# A nanobody against a DUF5348 domain

The starting design was a 124-residue nanobody directed at a DUF5348 domain-containing protein from Bacillaceae.

Target sequence: MGDLLSLLTEYRHRQVVVNFYEEDELVARDGFFFDGIERSDGLLSFIKDGRIRWSIRLDDYPSYEIVHDFPRRYRFYGQHRAVELYFPS

Starting nanobody: QVKLEESGGGLVQAGGSLRLSCAASERASRILAMAWFRQAPGAEREFVAVIYTADGFTYYADSVKGRFTISRDNAKVTVYLQMNNLKREDTAVYFCAVEKAVRRNGLLKLPLYWGQGTQVTVSS

Here is the predicted structure of the unmutated complex.
Amino acid sequence: MGDLLSLLTEYRHRQVVVNFYEEDELVARDGFFFDGIERSDGLLSFIKDGRIRWSIRLDDYPSYEIVHDFPRRYRFYGQHRAVELYFPS
Amino acid sequence: QVKLEESGGGLVQAGGSLRLSCAASERASRILAMAWFRQAPGAEREFVAVIYTADGFTYYADSVKGRFTISRDNAKVTVYLQMNNLKREDTAVYFCAVEKAVRRNGLLKLPLYWGQGTQVTVSS
Repeated sequence: MGDLLSLLTEYRHRQVVVNFYEEDELVARDGFFFDGIERSDGLLSFIKDGRIRWSIRLDDYPSYEIVHDFPRRYRFYGQHRAVELYFPS
Repeated sequence: QVKLEESGGGLVQAGGSLRLSCAASERASRILAMAWFRQAPGAEREFVAVIYTADGFTYYADSVKGRFTISRDNAKVTVYLQMNNLKREDTAVYFCAVEKAVRRNGLLKLPLYWGQGTQVTVSS
């Protein structure tokens, strides 16, 4: 997890796209810019202008993947849900 | 589980155009995204473009943005890559891929399934 946090922090000030999957469907998408990342109280939080813009509860996603075939993609895997972070630039 | 057939590759002069097609030979449920990758001789396979089936959203590699267009038919079984203003560095085997949700060891996973590839050669 620490290595992943270091990697994601390198994308500060770039757009991130978040894809949300439930069962076999892409059910939602979000997009934002961030200037910091914090890990506290089981949350991984993306910060913009001193406020949490988006967060993920790590206990819900016991596995992660740095996606090799799709560059700049990072996935968190749960039992019935997955979340993918993608950095277009 | 998903069988993919690419077509439309060939030899073309620089500045020319080609259109690649990729068809799933059987309808596969739960295809989340359809994509193109390419591999030049001696290089790693690289991402080219993706289209998401739920909303039609697309992304492109920087090297092809503005020149290539990914699209799909309404039945979600065929994906296309329109390649314009081709350059020598676009020479590669182009692979179709689909992303499908599966469950492994109690977790949701998003593996890719690959076609066999079609050769595109851009001559000077």

All structures and binding effects described here were inferred by computation rather than observed. Residues are numbered sequentially along each chain, not by an antibody scheme.

The nanobody sat against the target's strands and adjoining loops. Its A35, F37, F47, V50 and L112 gathered around target F70. In CDR2, Y52 hydrogen-bonded to target N19 and R73, while D55 and F57 met target R29. CDR3 ran along target Y77 to R81, and CDR1 reached target Y21, D24 and E25. Each variant was built on, and compared with, the best design so far, the incumbent.

## A54W and A101Y

The model suggested that A54W with A101Y left affinity far lower than before. The alanines had rested against target L26 and D24, respectively, and the variant had no reliable pose. Either aromatic ring may have been too bulky.

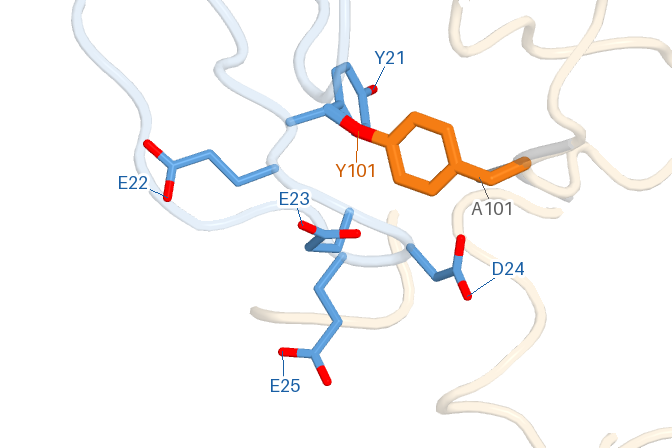
A101Y near target E23, D24 and E25, with the old side chain gray, the new one orange and target residues blue. Each close-up shows one of several predicted models, with close polar atoms joined by dashes; the text follows the consensus of the predictions, so the two can differ.

## F57W and L108S

With F57W and L108S, the binder was expected to bind much less avidly. F57 had lain against target R29, and L108 against target E23, H80 and R81, with a backbone hydrogen bond to G78. No dependable pose emerged. Serine offers little packing surface, although the larger ring at 57 could also have been responsible.

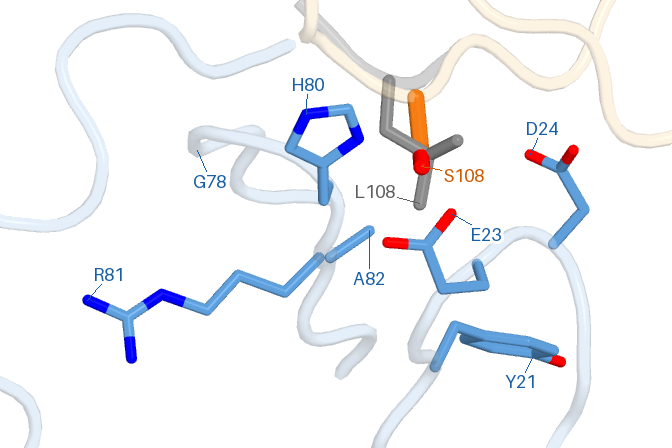
L108S near target E23, G78, H80 and R81.

## P111K and L112A

Predicted affinity stayed about level with P111K and L112A, and the incumbent remained. Neither residue at 111 held a steady target contact. A112 lost leucine's contact with target F70, while binder R103 lost its salt bridge to target E23 and L110 its backbone bond to target R75. These contacts seemed dispensable here.

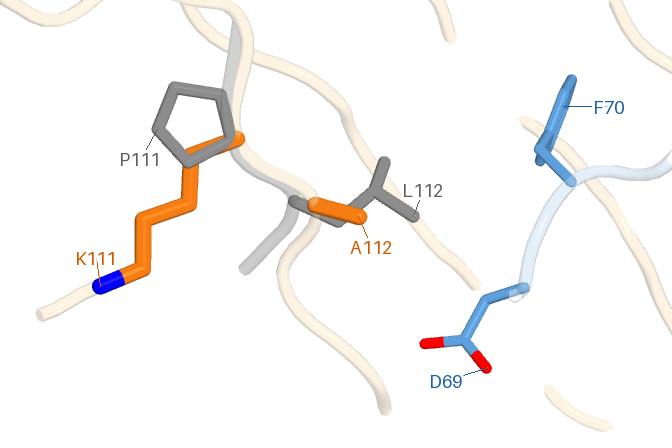
P111K and L112A with target D69 and F70.

## V50S, Y52L and E99S

V50S, Y52L and E99S brought a steep predicted decline from the incumbent. No convincing pose was found. The mutations removed a nonpolar contact with target F70, the hydroxyl bonding to target N19 and R73, and a salt bridge to target R75, so blame could not be apportioned.

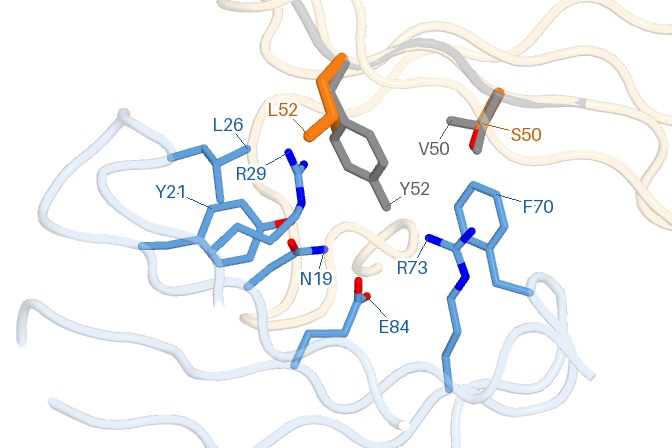
V50S and Y52L, laid onto the earlier design's pose, near target N19, F70 and R73.

## V50I and Y59S

For V50I with Y59S, the computed verdict was a gain, making this the incumbent. I50 still touched target F70, and its extra carbon may have filled the space better. Y59 had lain against target V17 and Y86; serine gave up V17 but kept Y86 and hydrogen-bonded to it.

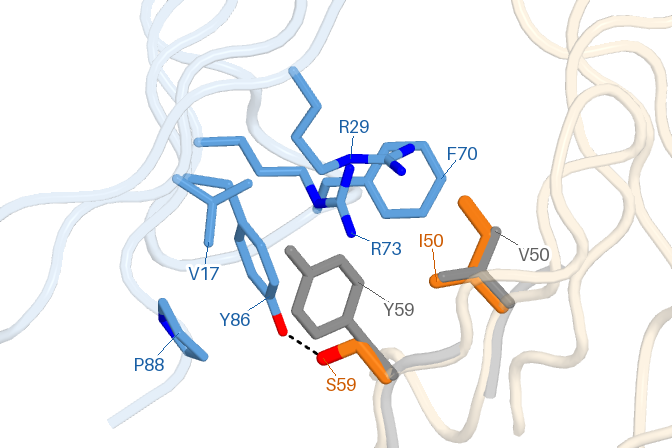
V50I and Y59S near target V17, F70 and Y86.

## F57N and L108D

The model suggested that F57N and L108D sharply reduced affinity. Again the pose was unresolved. Asparagine removed the ring beside target R29, and aspartate replaced leucine with a negative charge near target E23, both plausible liabilities.

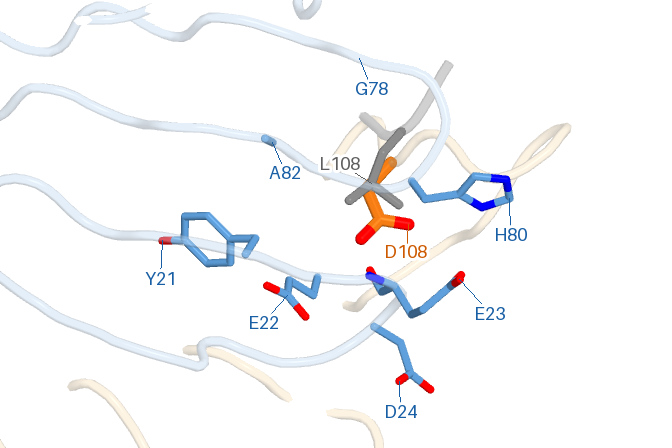
L108D, laid onto the earlier design's pose, near target E23, G78 and H80.

## L32V and R103I

With L32V and R103I, binding was predicted to be far weaker. The shorter V32 retained target Y21 but lost E25. I103 touched target H80 but could not reproduce arginine's hydrogen bonds to H80 and the Q79 backbone. New contacts from binder G106 to target H80 and from L108 to target A82 apparently did not compensate.

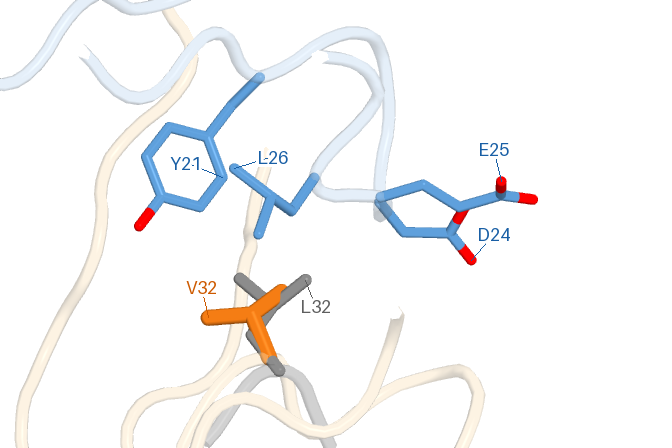
L32V near target Y21 and E25.

## A54R and S59Y

Predicted affinity rose with A54R and S59Y, and both were carried forward. Alanine had only grazed target L26, whereas R54 bonded to its backbone and formed a salt bridge with target E25. The restored Y59 kept contact with target Y86 without serine's hydrogen bond. Arginine's reach toward an acidic patch was a likely contributor, though it was not tested alone.

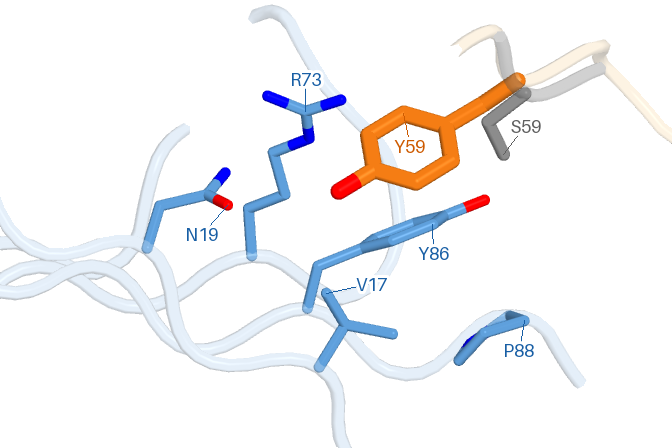
S59Y near target V17, R73 and Y86.

## L32E and L107H

L32E and L107H fell far below the incumbent in expected affinity. The complex could not be placed with confidence. Glutamate put an acid where leucine had met target Y21 and the acidic E25, while histidine made the contact with target P62 and G78 more polar.

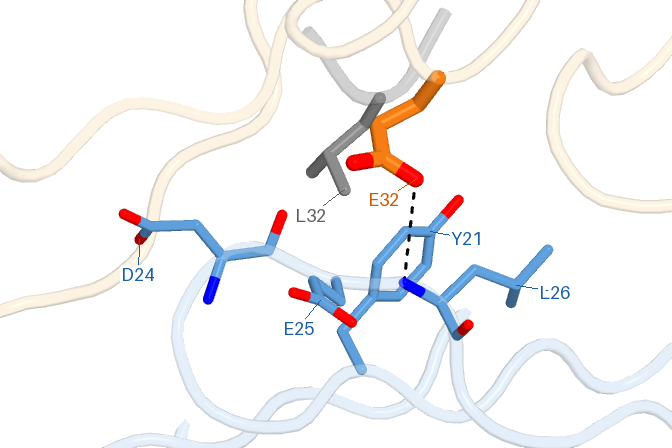
L32E near target Y21, D24 and E25.

## I50Q, L107V and L108P

For I50Q, L107V and L108P, the computed verdict was a heavy loss. Q50 kept target F70 and bonded to R73, but binder Y52 lost its own bond to that arginine. V107 shifted from target P62 and G78 to Y77. P108, which has no backbone NH, lost the G78 bond along with target Y21 and E23. Binder R103 traded target Q79 for salt bridges to E23 and D24, suggesting a rearranged loop.

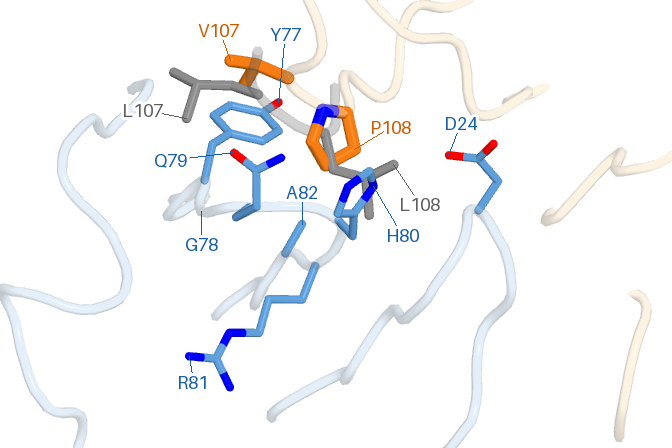
L107V and L108P near target Y77, G78, H80 and R81.

## D55E, L108Y and K109R

The model suggested that D55E, L108Y and K109R left affinity lower than before. Y108 kept leucine's contacts, reached target A82 and bonded to the E23 backbone, while R109 stayed on target Y77. However, E55 exchanged the salt bridge with target R29 for contact with L26. Binder Y59 picked up R29, but Y52 lost target N19 and A101 lost target D24. The additions at 108 may have been outweighed by these losses.

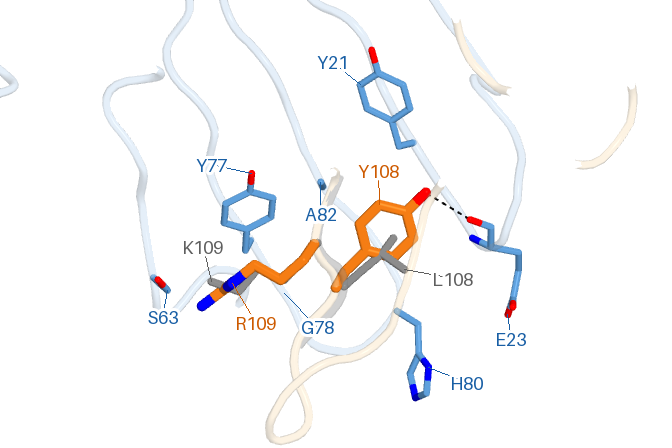
L108Y and K109R near target E23, Y77 and A82.

## I50L, T58A and L110I

With I50L, T58A and L110I, the binder was expected to bind more avidly and became the incumbent. L50 still met target F70, position 58 made no steady target contact, and I110 preserved the contacts with target Y21, R75 and Y77. The gains lay nearby: binder A35 touched target F70, and Y59 and E99 both engaged target R73. Subtle repacking may have allowed this, but no single mutation could be credited.

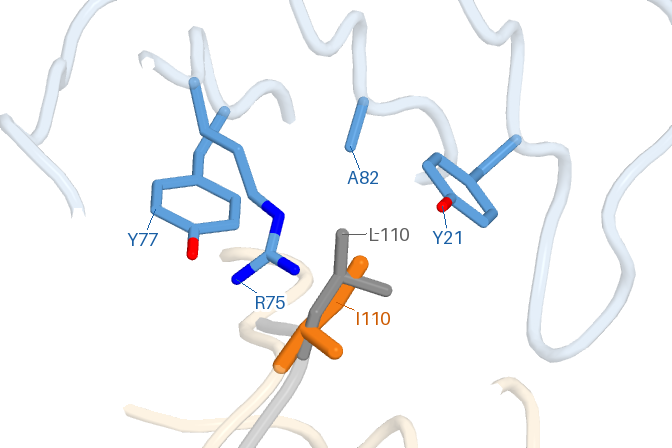
L110I near target Y21, R75 and Y77.

## L32I and F57G

Predicted affinity dropped sharply with L32I and F57G. I32 kept target Y21 but exchanged E25 for D24, and G57 scarcely reached target R29. Binder Y59 and E99 both lost target R73, perhaps because removing the ring loosened the surrounding interface.

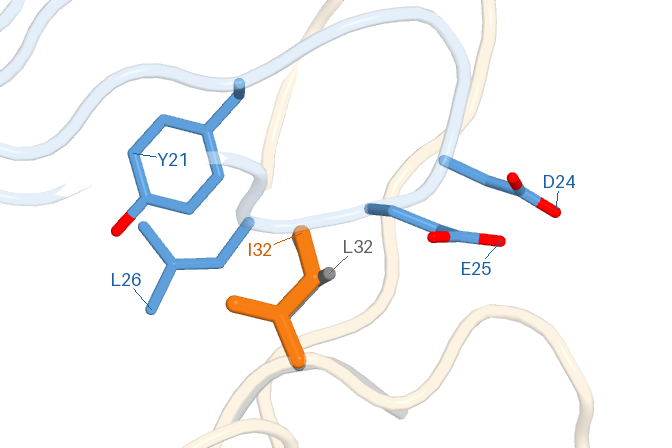
L32I near target Y21, D24 and E25.

## L50E and R103Y

L50E and R103Y produced a large predicted decline. E50 stayed on target F70 and formed a salt bridge with R73, but binder Y52 and Y59 lost their bonds to R73, and A35 lost F70. The carboxylate may have competed with the tyrosines. Y103 touched target H80 and bonded to E23, giving up arginine's bonds to Q79 and H80.

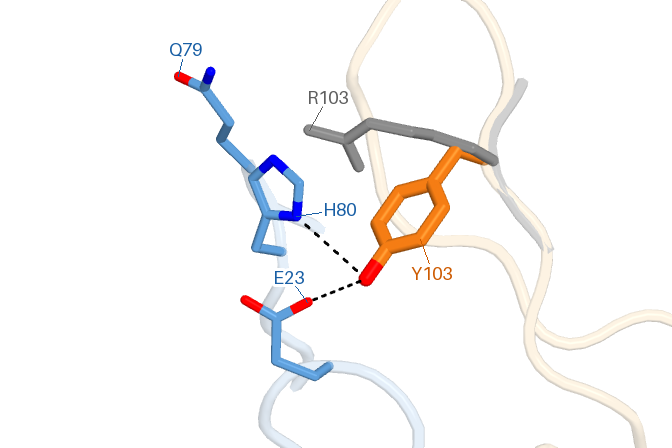
R103Y near target E23, Q79 and H80.

## Y52N and I110L

For Y52N with I110L, the computed verdict was a severe loss. Tyrosine had bonded to target N19, R73 and E84, whereas asparagine merely brushed Y21, L26 and R29. Binder E99 also lost target R73. Since L110 kept all of isoleucine's contacts, the shorter side chain at 52 was the likelier cause.

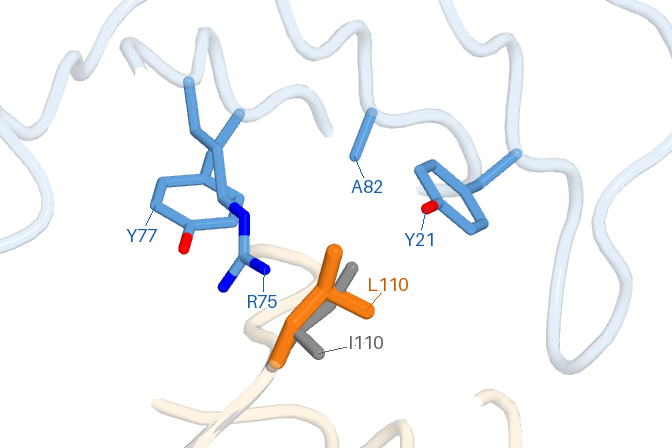
I110L near target Y21, R75 and Y77.

## F57H and L108I

The model suggested that F57H and L108I left affinity much lower. H57 still lay against target R29, and I108 kept leucine's contacts while adding target Q79. Yet binder R30 lost its salt bridge to target D24, and Y59 and E99 lost target R73. The local contacts did not explain these wider changes.

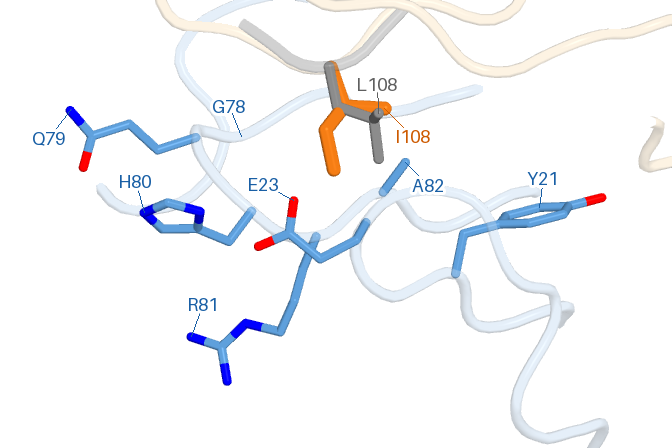
L108I near target E23, Q79, H80 and R81.

## What the target favors

The best design carried V50L, A54R, T58A and L110I. It had a confidently modelled interface and was predicted to bind far better than the starting nanobody.

Final nanobody: QVKLEESGGGLVQAGGSLRLSCAASERASRILAMAWFRQAPGAEREFVALIYTRDGFAYYADSVKGRFTISRDNAKVTVYLQMNNLKREDTAVYFCAVEKAVRRNGLLKIPLYWGQGTQVTVSS

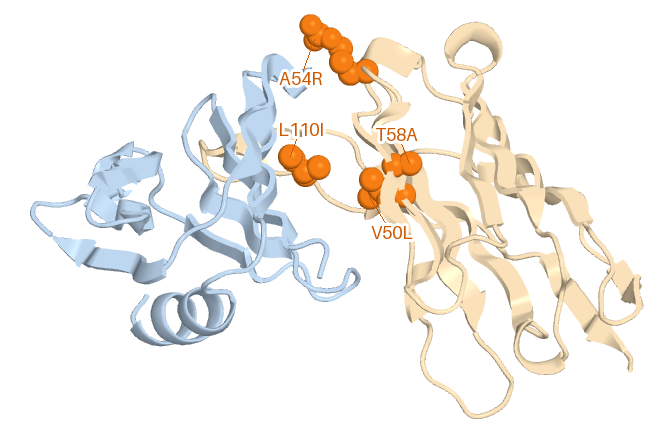
The whole final complex, with the target pale blue, the binder pale orange and side chains that differ from the start as orange spheres.

Because mutations came in groups, individual preferences remain inferences. The predictions favor a nonpolar enclosure for target F70, built from binder A35, F37, F47 and leucine or isoleucine at 50. Beside it, they favor a polar network in which binder Y52, Y59 and E99 share target R73, with Y52 also reaching target N19 and E84, and E99 reaching R75.

Elsewhere in CDR2, they favor arginine at 54 near target E25 and L26, and D55 and F57 against target R29. In CDR3, they favor R103 bonding to target Q79 and H80, leucines at 107 and 108 around target G78, and an aliphatic residue at 110 against target Y21, R75 and Y77.

The predictions argue against polar residues at binder position 50, even those that add a bond, and against shortening Y52. They also discourage replacing binder L32, F57 or L108, since every variant that did so fell behind, including those with conservative mutations.